# Shaping a nanobody against a reactive intermediate/imine deaminase

The surface this nanobody covers is a patch of helices and neighboring loops, where alanines and other nonpolar residues lie among arginines and glutamines. It belongs to a reactive intermediate/imine deaminase from unclassified Syntrophobacteraceae. All structures here are predicted, and every effect on binding is judged from the modelled interface rather than measured.

Target sequence: MGLVSVQTQRAPAAVGPYSRAIQAGPWLFVSGQIGLQPGAADLVSADFSAQTRQVLANLGAILADSGYALTDVVAVDAFLMDLGRFAVFNEIYAAFFGDHRPARAAVEVKALPKGAQIEIKCVAYRA

Starting nanobody: EVQLVESGGGLVQAGGSLRLSCVASGINVSIGGMAWYRQPPGNERDWVATIIGSGTLYADSVKGRFTVSRDNAKNTLYLQMNSLEPEDTATYYCWDLRHSIWGQGTLVTVSS

Predicted starting complex, target first:
Amino acid sequence: MGLVSVQTQRAPAAVGPYSRAIQAGPWLFVSGQIGLQPGAADLVSADFSAQTRQVLANLGAILADSGYALTDVVAVDAFLMDLGRFAVFNEIYAAFFGDHRPARAAVEVKALPKGAQIEIKCVAYRA
Amino acid sequence: EVQLVESGGGLVQAGGSLRLSCVASGINVSIGGMAWYRQPPGNERDWVATIIGSGTLYADSVKGRFTVSRDNAKNTLYLQMNSLEPEDTATYYCWDLRHSIWGQGTLVTVSS
């Protein structure tokens, strides 16, 4: 089975020994995104809501560059520093996905890269 | 069929203003994420601004000068560009992240 790494200028470049996304047949596995601007080394801001929007924009850009729509997303894992922020996360998430409802997990974690407040990873499928 | 049509580009002097429009059909601009990108001559497309729900994000190079907004009644995304600089010269594209769709672009040229 051939694996294809996805490249894009519209989301942050990978900053370590991993791919931004890997396509395996109809499946796309998108690496966890934190709230970095494309081409920036730092988080978009310290604000949770701003980071959440940036994470979702980064995922959307990677999906689009890979030829996948948001409606192709089948699974989402959200890693939050503080689940007390879950309602805010849900509001932004719902505005982004609209009426699309991927399978989802959300968990509280002890730390995230670069001191981020949220990281989101997703998997997409297109038959 | 989903379409995005940009307009409002043109030639403007440094320090001037323009408002770009992106009229959508076949989608609802109020749902999901919408964004503006720009492609300077001979370069790759750069992110400019994003709007998701009631919140907006801006690239550092345009923060404080550009404002993205939506008019849901007209199904239109806007980019208000103030204090324009020659480095803002580019073709500007709107982008619908839900459906992975680009518009055709509108050229902005800022002369010094």

Numbering runs sequentially along each chain, not by an antibody scheme. Target residues are marked as such; all others are the nanobody's. Each mutant is built on and compared with the reference, the best design so far.

## 1. What does Leu97Phe do in CDR3?

Computed binding goes up. Leucine packs against target Ala57, while phenylalanine also reaches target Gly60 and Phe96. The ring probably covers this nonpolar patch more fully. Elsewhere, Arg45 moves away from the like-charged target Arg10, and Arg98 stops packing on target Leu70. This mutant becomes the reference.

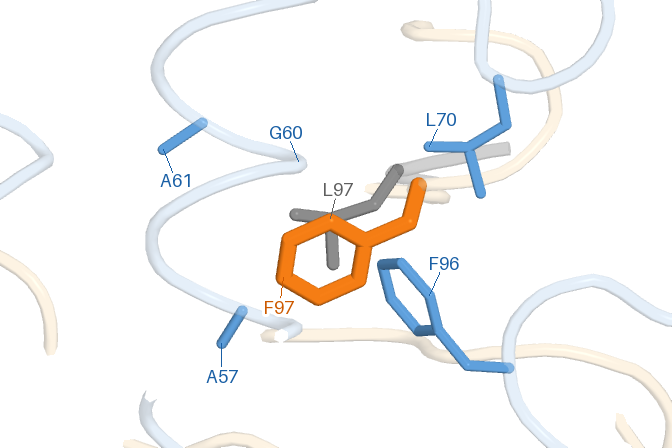
Leu97Phe near target Ala57, Gly60 and Phe96, with the old side chain gray, the new one orange and target residues blue. Throughout, dashed lines are the polar contacts of just the one model drawn; the text follows the consensus of the predictions, so the two can differ.

## 2. How do Leu57Met and Ala59Ser fare in CDR2?

The calculation disfavors the pair. Methionine keeps leucine's packing on target Arg53 and Gln54 but loses target Ala50. Position 59 only grazes target Gln37 either way. The lost packing may matter, though neither change is tested alone.

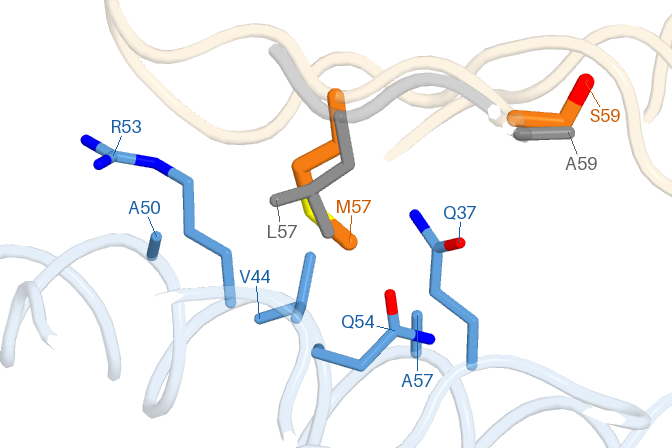
Leu57Met and Ala59Ser near target Gln37, Ala50, Arg53 and Gln54.

## 3. What follows from Tyr58His with Phe97Pro?

The predicted effect is negative. In CDR2, position 58 keeps its backbone hydrogen bond to target Gln37. Proline, however, gives up all of phenylalanine's packing and merely brushes target Ala69 and Leu70, making it the likelier cause.

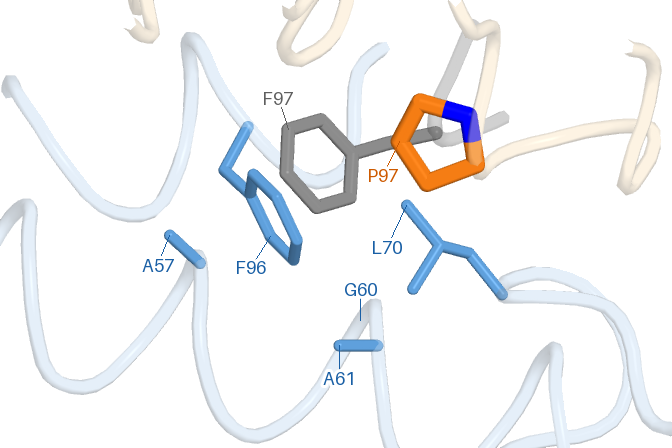
Phe97Pro near target Ala57, Gly60, Leu70 and Phe96.

## 4. How does the complex respond to Thr50Asn and Leu57Asp?

Together they are predicted to stabilize it. Aspartate keeps leucine's contact with target Ala50 and trades packing on target Arg53 and Gln54 for a salt bridge to that arginine. Asn50 lightly touches target Gln54 as well as target Ala57, which threonine already grazed.

Framework Trp47 gains packing on target Gln54, and Asp60 gains a backbone hydrogen bond to target Gln37, while Ile52 loses one to target Arg53. Polar groups plausibly suit this polar area, but the credit cannot be divided. Both changes enter the reference.

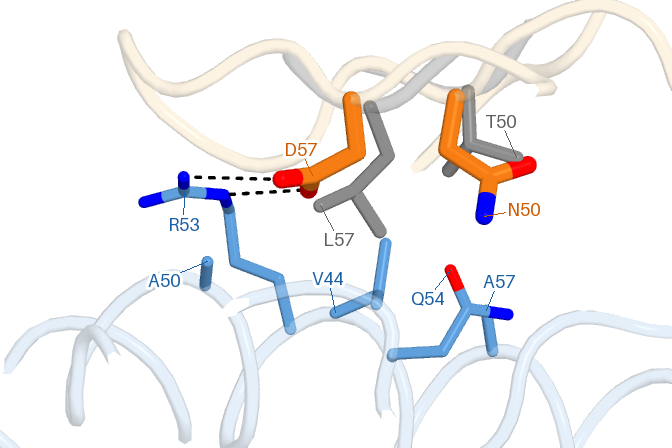
Thr50Asn and Leu57Asp near target Ala50, Arg53, Gln54 and Ala57.

## 5. What is the effect of Ser100Ala?

Computed binding stays about level. This CDR3 serine skims target Ala64, Tyr68 and Ala69, whereas alanine packs on target Ala64. The hydroxyl seems dispensable, but the reference keeps serine.

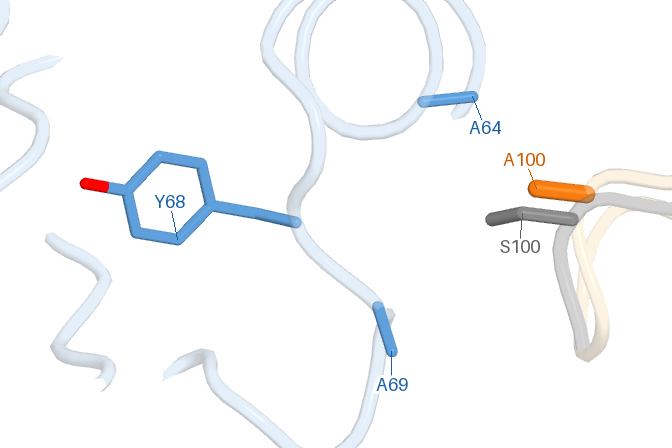
Ser100Ala near target Ala64, Tyr68 and Ala69.

## 6. What happens with Gly33Trp in CDR1?

This mutant is expected to be a much weaker binder. Glycine hardly meets target Phe96, while tryptophan packs on target Arg53, Leu56, Ala95 and Phe96. But Ile52 loses target Phe96, Phe97 loses target Gly60, Trp47 loses target Gln54, and Asp60 nears the like-charged target Asp42. The bulky ring appears to make its contacts at the expense of existing ones.

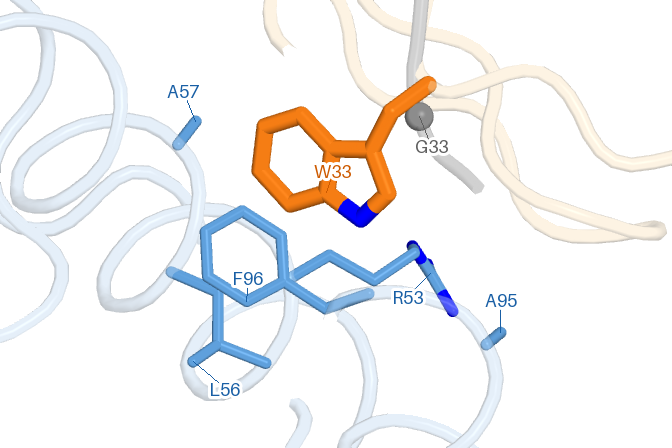
Gly33Trp near target Arg53, Leu56, Ala95 and Phe96.

## 7. Where do Ile52Thr and Trp95Met lead?

Computed binding falls sharply, and no reliable pose emerges. In the reference, Ile52 of CDR2 packs on target Arg53 and Phe96, and Trp95 of CDR3 on target Arg10 and Ala64. Both replacements offer less nonpolar surface, so either or both could be responsible.

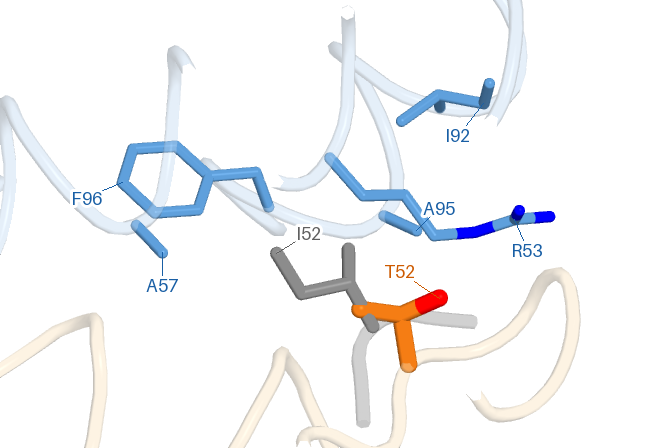
Ile52Thr near target Arg53 and Phe96.

## 8. How do Ile31Thr and Gly55Leu affect the complex?

They are predicted to destabilize it severely, leaving its arrangement uncertain. In the reference, Ile31 of CDR1 just grazes target Ala95, and Gly55 of CDR2 grazes target Arg53. Such faint contacts do not explain the loss, although replacing a glycine can strain a loop.

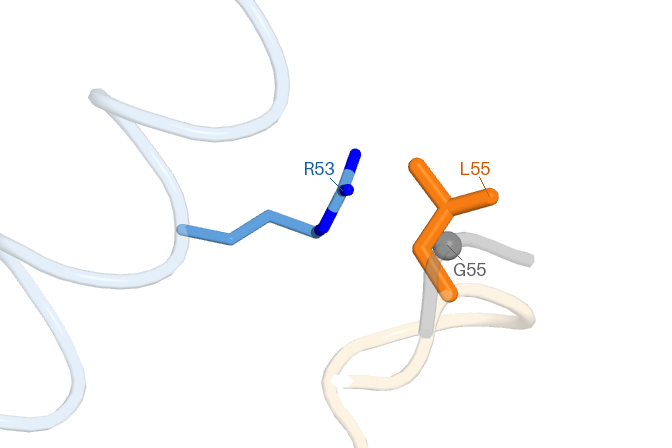
Gly55Leu beside target Arg53.

## 9. What does Asp57Asn do?

The predicted effect is about neutral. Asparagine gives up the salt bridge but hydrogen-bonds to target Arg53, Gln54 and the backbone of target Ala50, and packs on target Val44 and Ala50. Thr56 adds a backbone hydrogen bond to target Arg53. These bonds apparently make up for the lost charge. The reference retains aspartate.

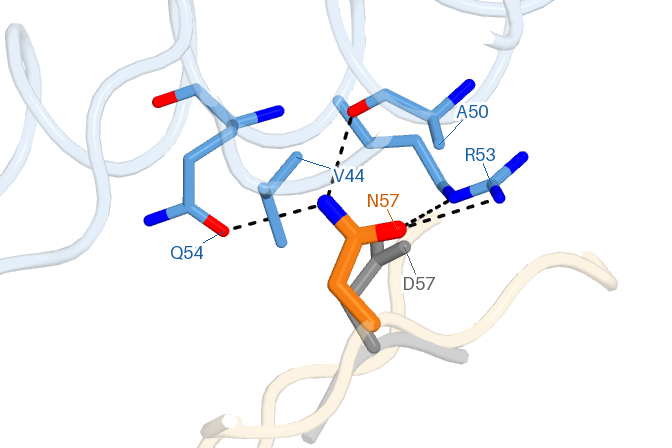
Asp57Asn near target Val44, Ala50, Arg53 and Gln54.

## 10. How does Gly53Met fare in CDR2?

Computed binding goes down. Glycine scarcely reaches target Ala95, whereas methionine packs on target Glu91, Ile92 and Ala95. Asp60 also approaches target Asp42, so charge repulsion or a disturbed loop may outweigh the added packing.

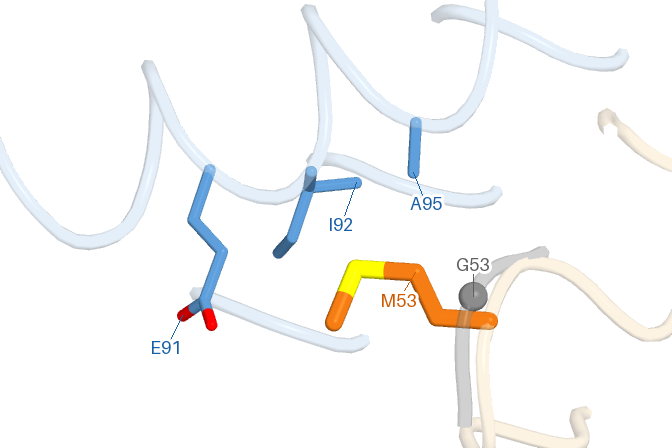
Gly53Met near target Glu91, Ile92 and Ala95.

## 11. What comes of Phe97Val?

Valine is disfavored by the calculation. It still packs on target Gly60 and Phe96 but loses target Ala57, and Trp95's new contact with target Ala61 does not compensate. Like leucine and proline, valine seems unable to span the patch that phenylalanine covers.

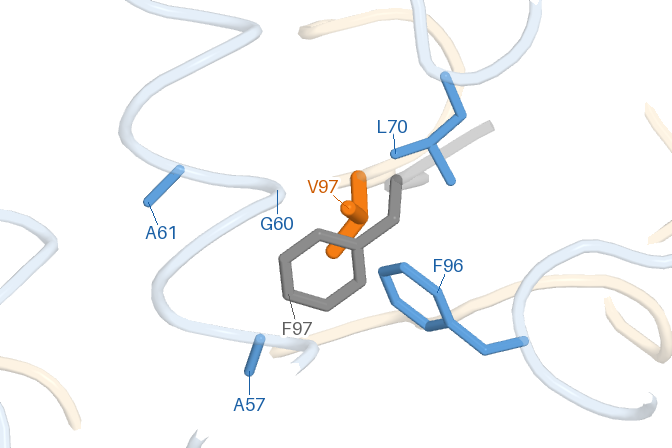
Phe97Val near target Ala57, Gly60, Ala61 and Phe96.

## 12. What happens with Gly55Ile?

The predicted effect is strongly negative, with no dependable placement of the nanobody. This time the glycine beside target Arg53 is replaced alone. Together with the leucine mutant, this suggests that the site lacks room for a bulky side chain or needs glycine's backbone freedom.

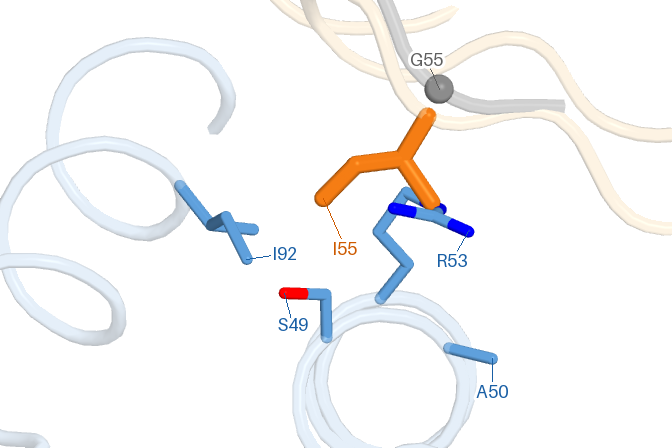
Gly55Ile laid onto the reference's pose, near target Ser49, Ala50, Arg53 and Ile92.

## 13. What is the effect of Gly32Leu in CDR1?

The calculation shows no clear preference. Glycine's backbone hydrogen-bonds to that of target Ala95, while leucine makes no lasting contact. New packing of Asp57 on target Arg53 and a hydrogen bond from Lys63 to the backbone of target Val44 may offset the loss. Glycine stays.

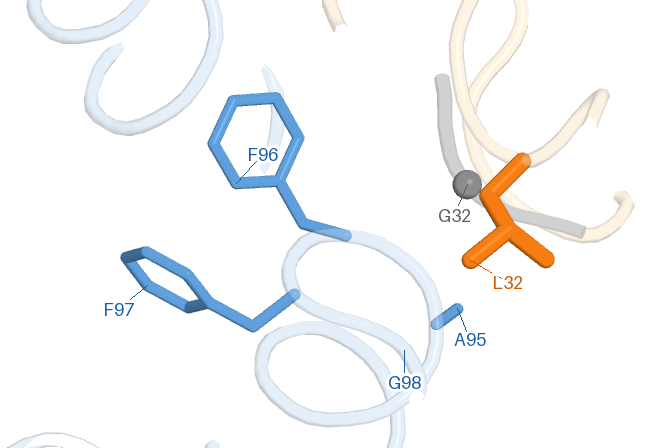
Gly32Leu near target Ala95 and Phe96.

## 14. How does Ile52Leu compare?

A far weaker binder is expected. Leucine keeps isoleucine's packing on target Arg53 and Phe96 and adds target Ala95. Trp95 also gains target Ala61, and Ser100 hydrogen-bonds to target Asp65.

The framework, however, loses Tyr37's packing on target Arg10, Trp47's on target Gln54, and Asp60's backbone hydrogen bond to target Gln37. Moving the side chain's branch point may shift how the whole nanobody sits.

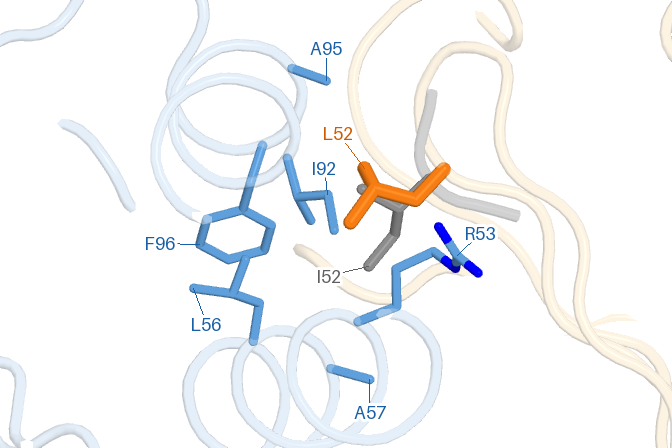
Ile52Leu near target Arg53, Ala95 and Phe96.

## 15. What does Ile52Asp do?

Computed binding drops steeply, and the pose cannot be trusted. Aspartate could in principle pair with target Arg53, but it would put a charge where isoleucine packs on target Phe96. This position appears to need both nonpolar character and a particular shape.

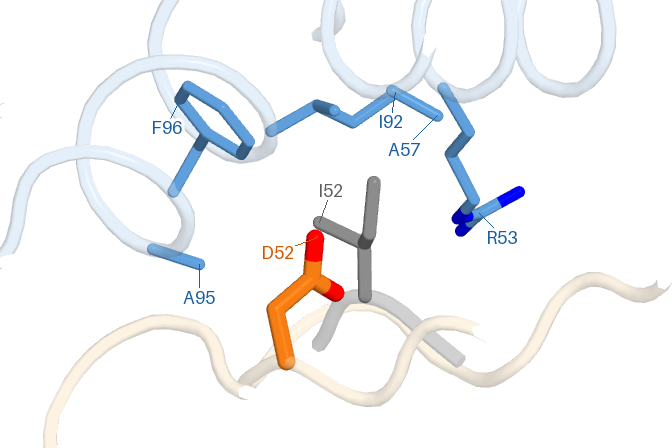
Ile52Asp near target Arg53, Ile92 and Phe96.

## 16. What follows from Ile31Pro?

The calculation favors proline. Both residues only brush target Ala95, so the contacts do not explain the gain; proline may stiffen CDR1 in a suitable shape. This mutant becomes the reference.

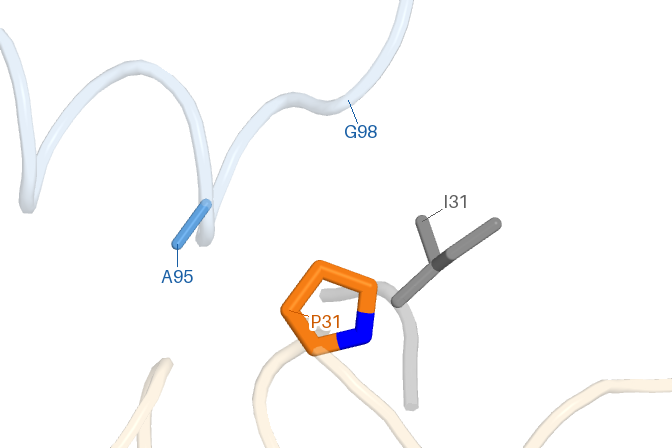
Ile31Pro near target Ala95 and Gly98.

## What this target wants from a binder

The best design carries Ile31Pro, Thr50Asn, Leu57Asp and Leu97Phe. Its interface is confidently modelled, and it is expected to be a much stronger binder than the starting nanobody.

Final nanobody: EVQLVESGGGLVQAGGSLRLSCVASGINVSPGGMAWYRQPPGNERDWVANIIGSGTDYADSVKGRFTVSRDNAKNTLYLQMNSLEPEDTATYYCWDFRHSIWGQGTLVTVSS

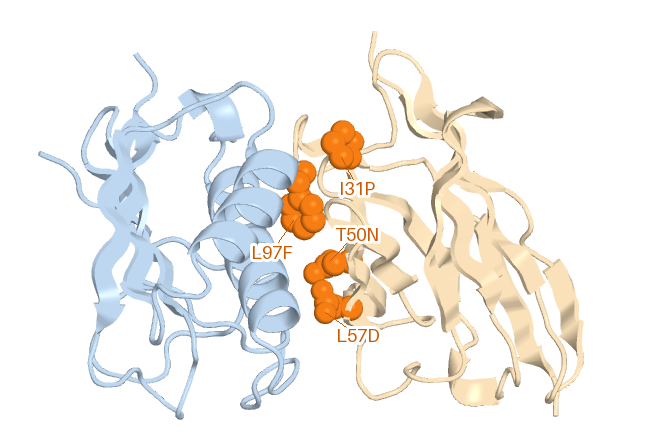
The final complex, with the target pale blue, the nanobody pale orange and side chains that differ from the start shown as orange spheres.

The predictions favor a nonpolar center, with an aromatic ring at 97 across target Ala57, Gly60 and Phe96, and isoleucine at 52 against target Arg53 and Phe96. Beside it they favor polar side chains: aspartate or asparagine at 57 to engage target Arg53, accompanied by Asn50, which hydrogen-bonds to target Gln54 in the final model. Proline is preferred at 31.

Further support comes from residues never changed alone. Trp95, Tyr37 and Trp102 pack on target Arg10, and Glu44 on target Gln9. Trp47 lies against target Gln37, Pro38 and Gln54, and Asp60 hydrogen-bonds to target Gln37.

The calculations tolerate leucine at 32 and alanine at 100, but argue against smaller residues at 97, replacing Ile52, or putting bulk at Gly33, Gly53 or Gly55. On this surface, added contacts do not reliably improve predicted binding, especially when they displace existing ones.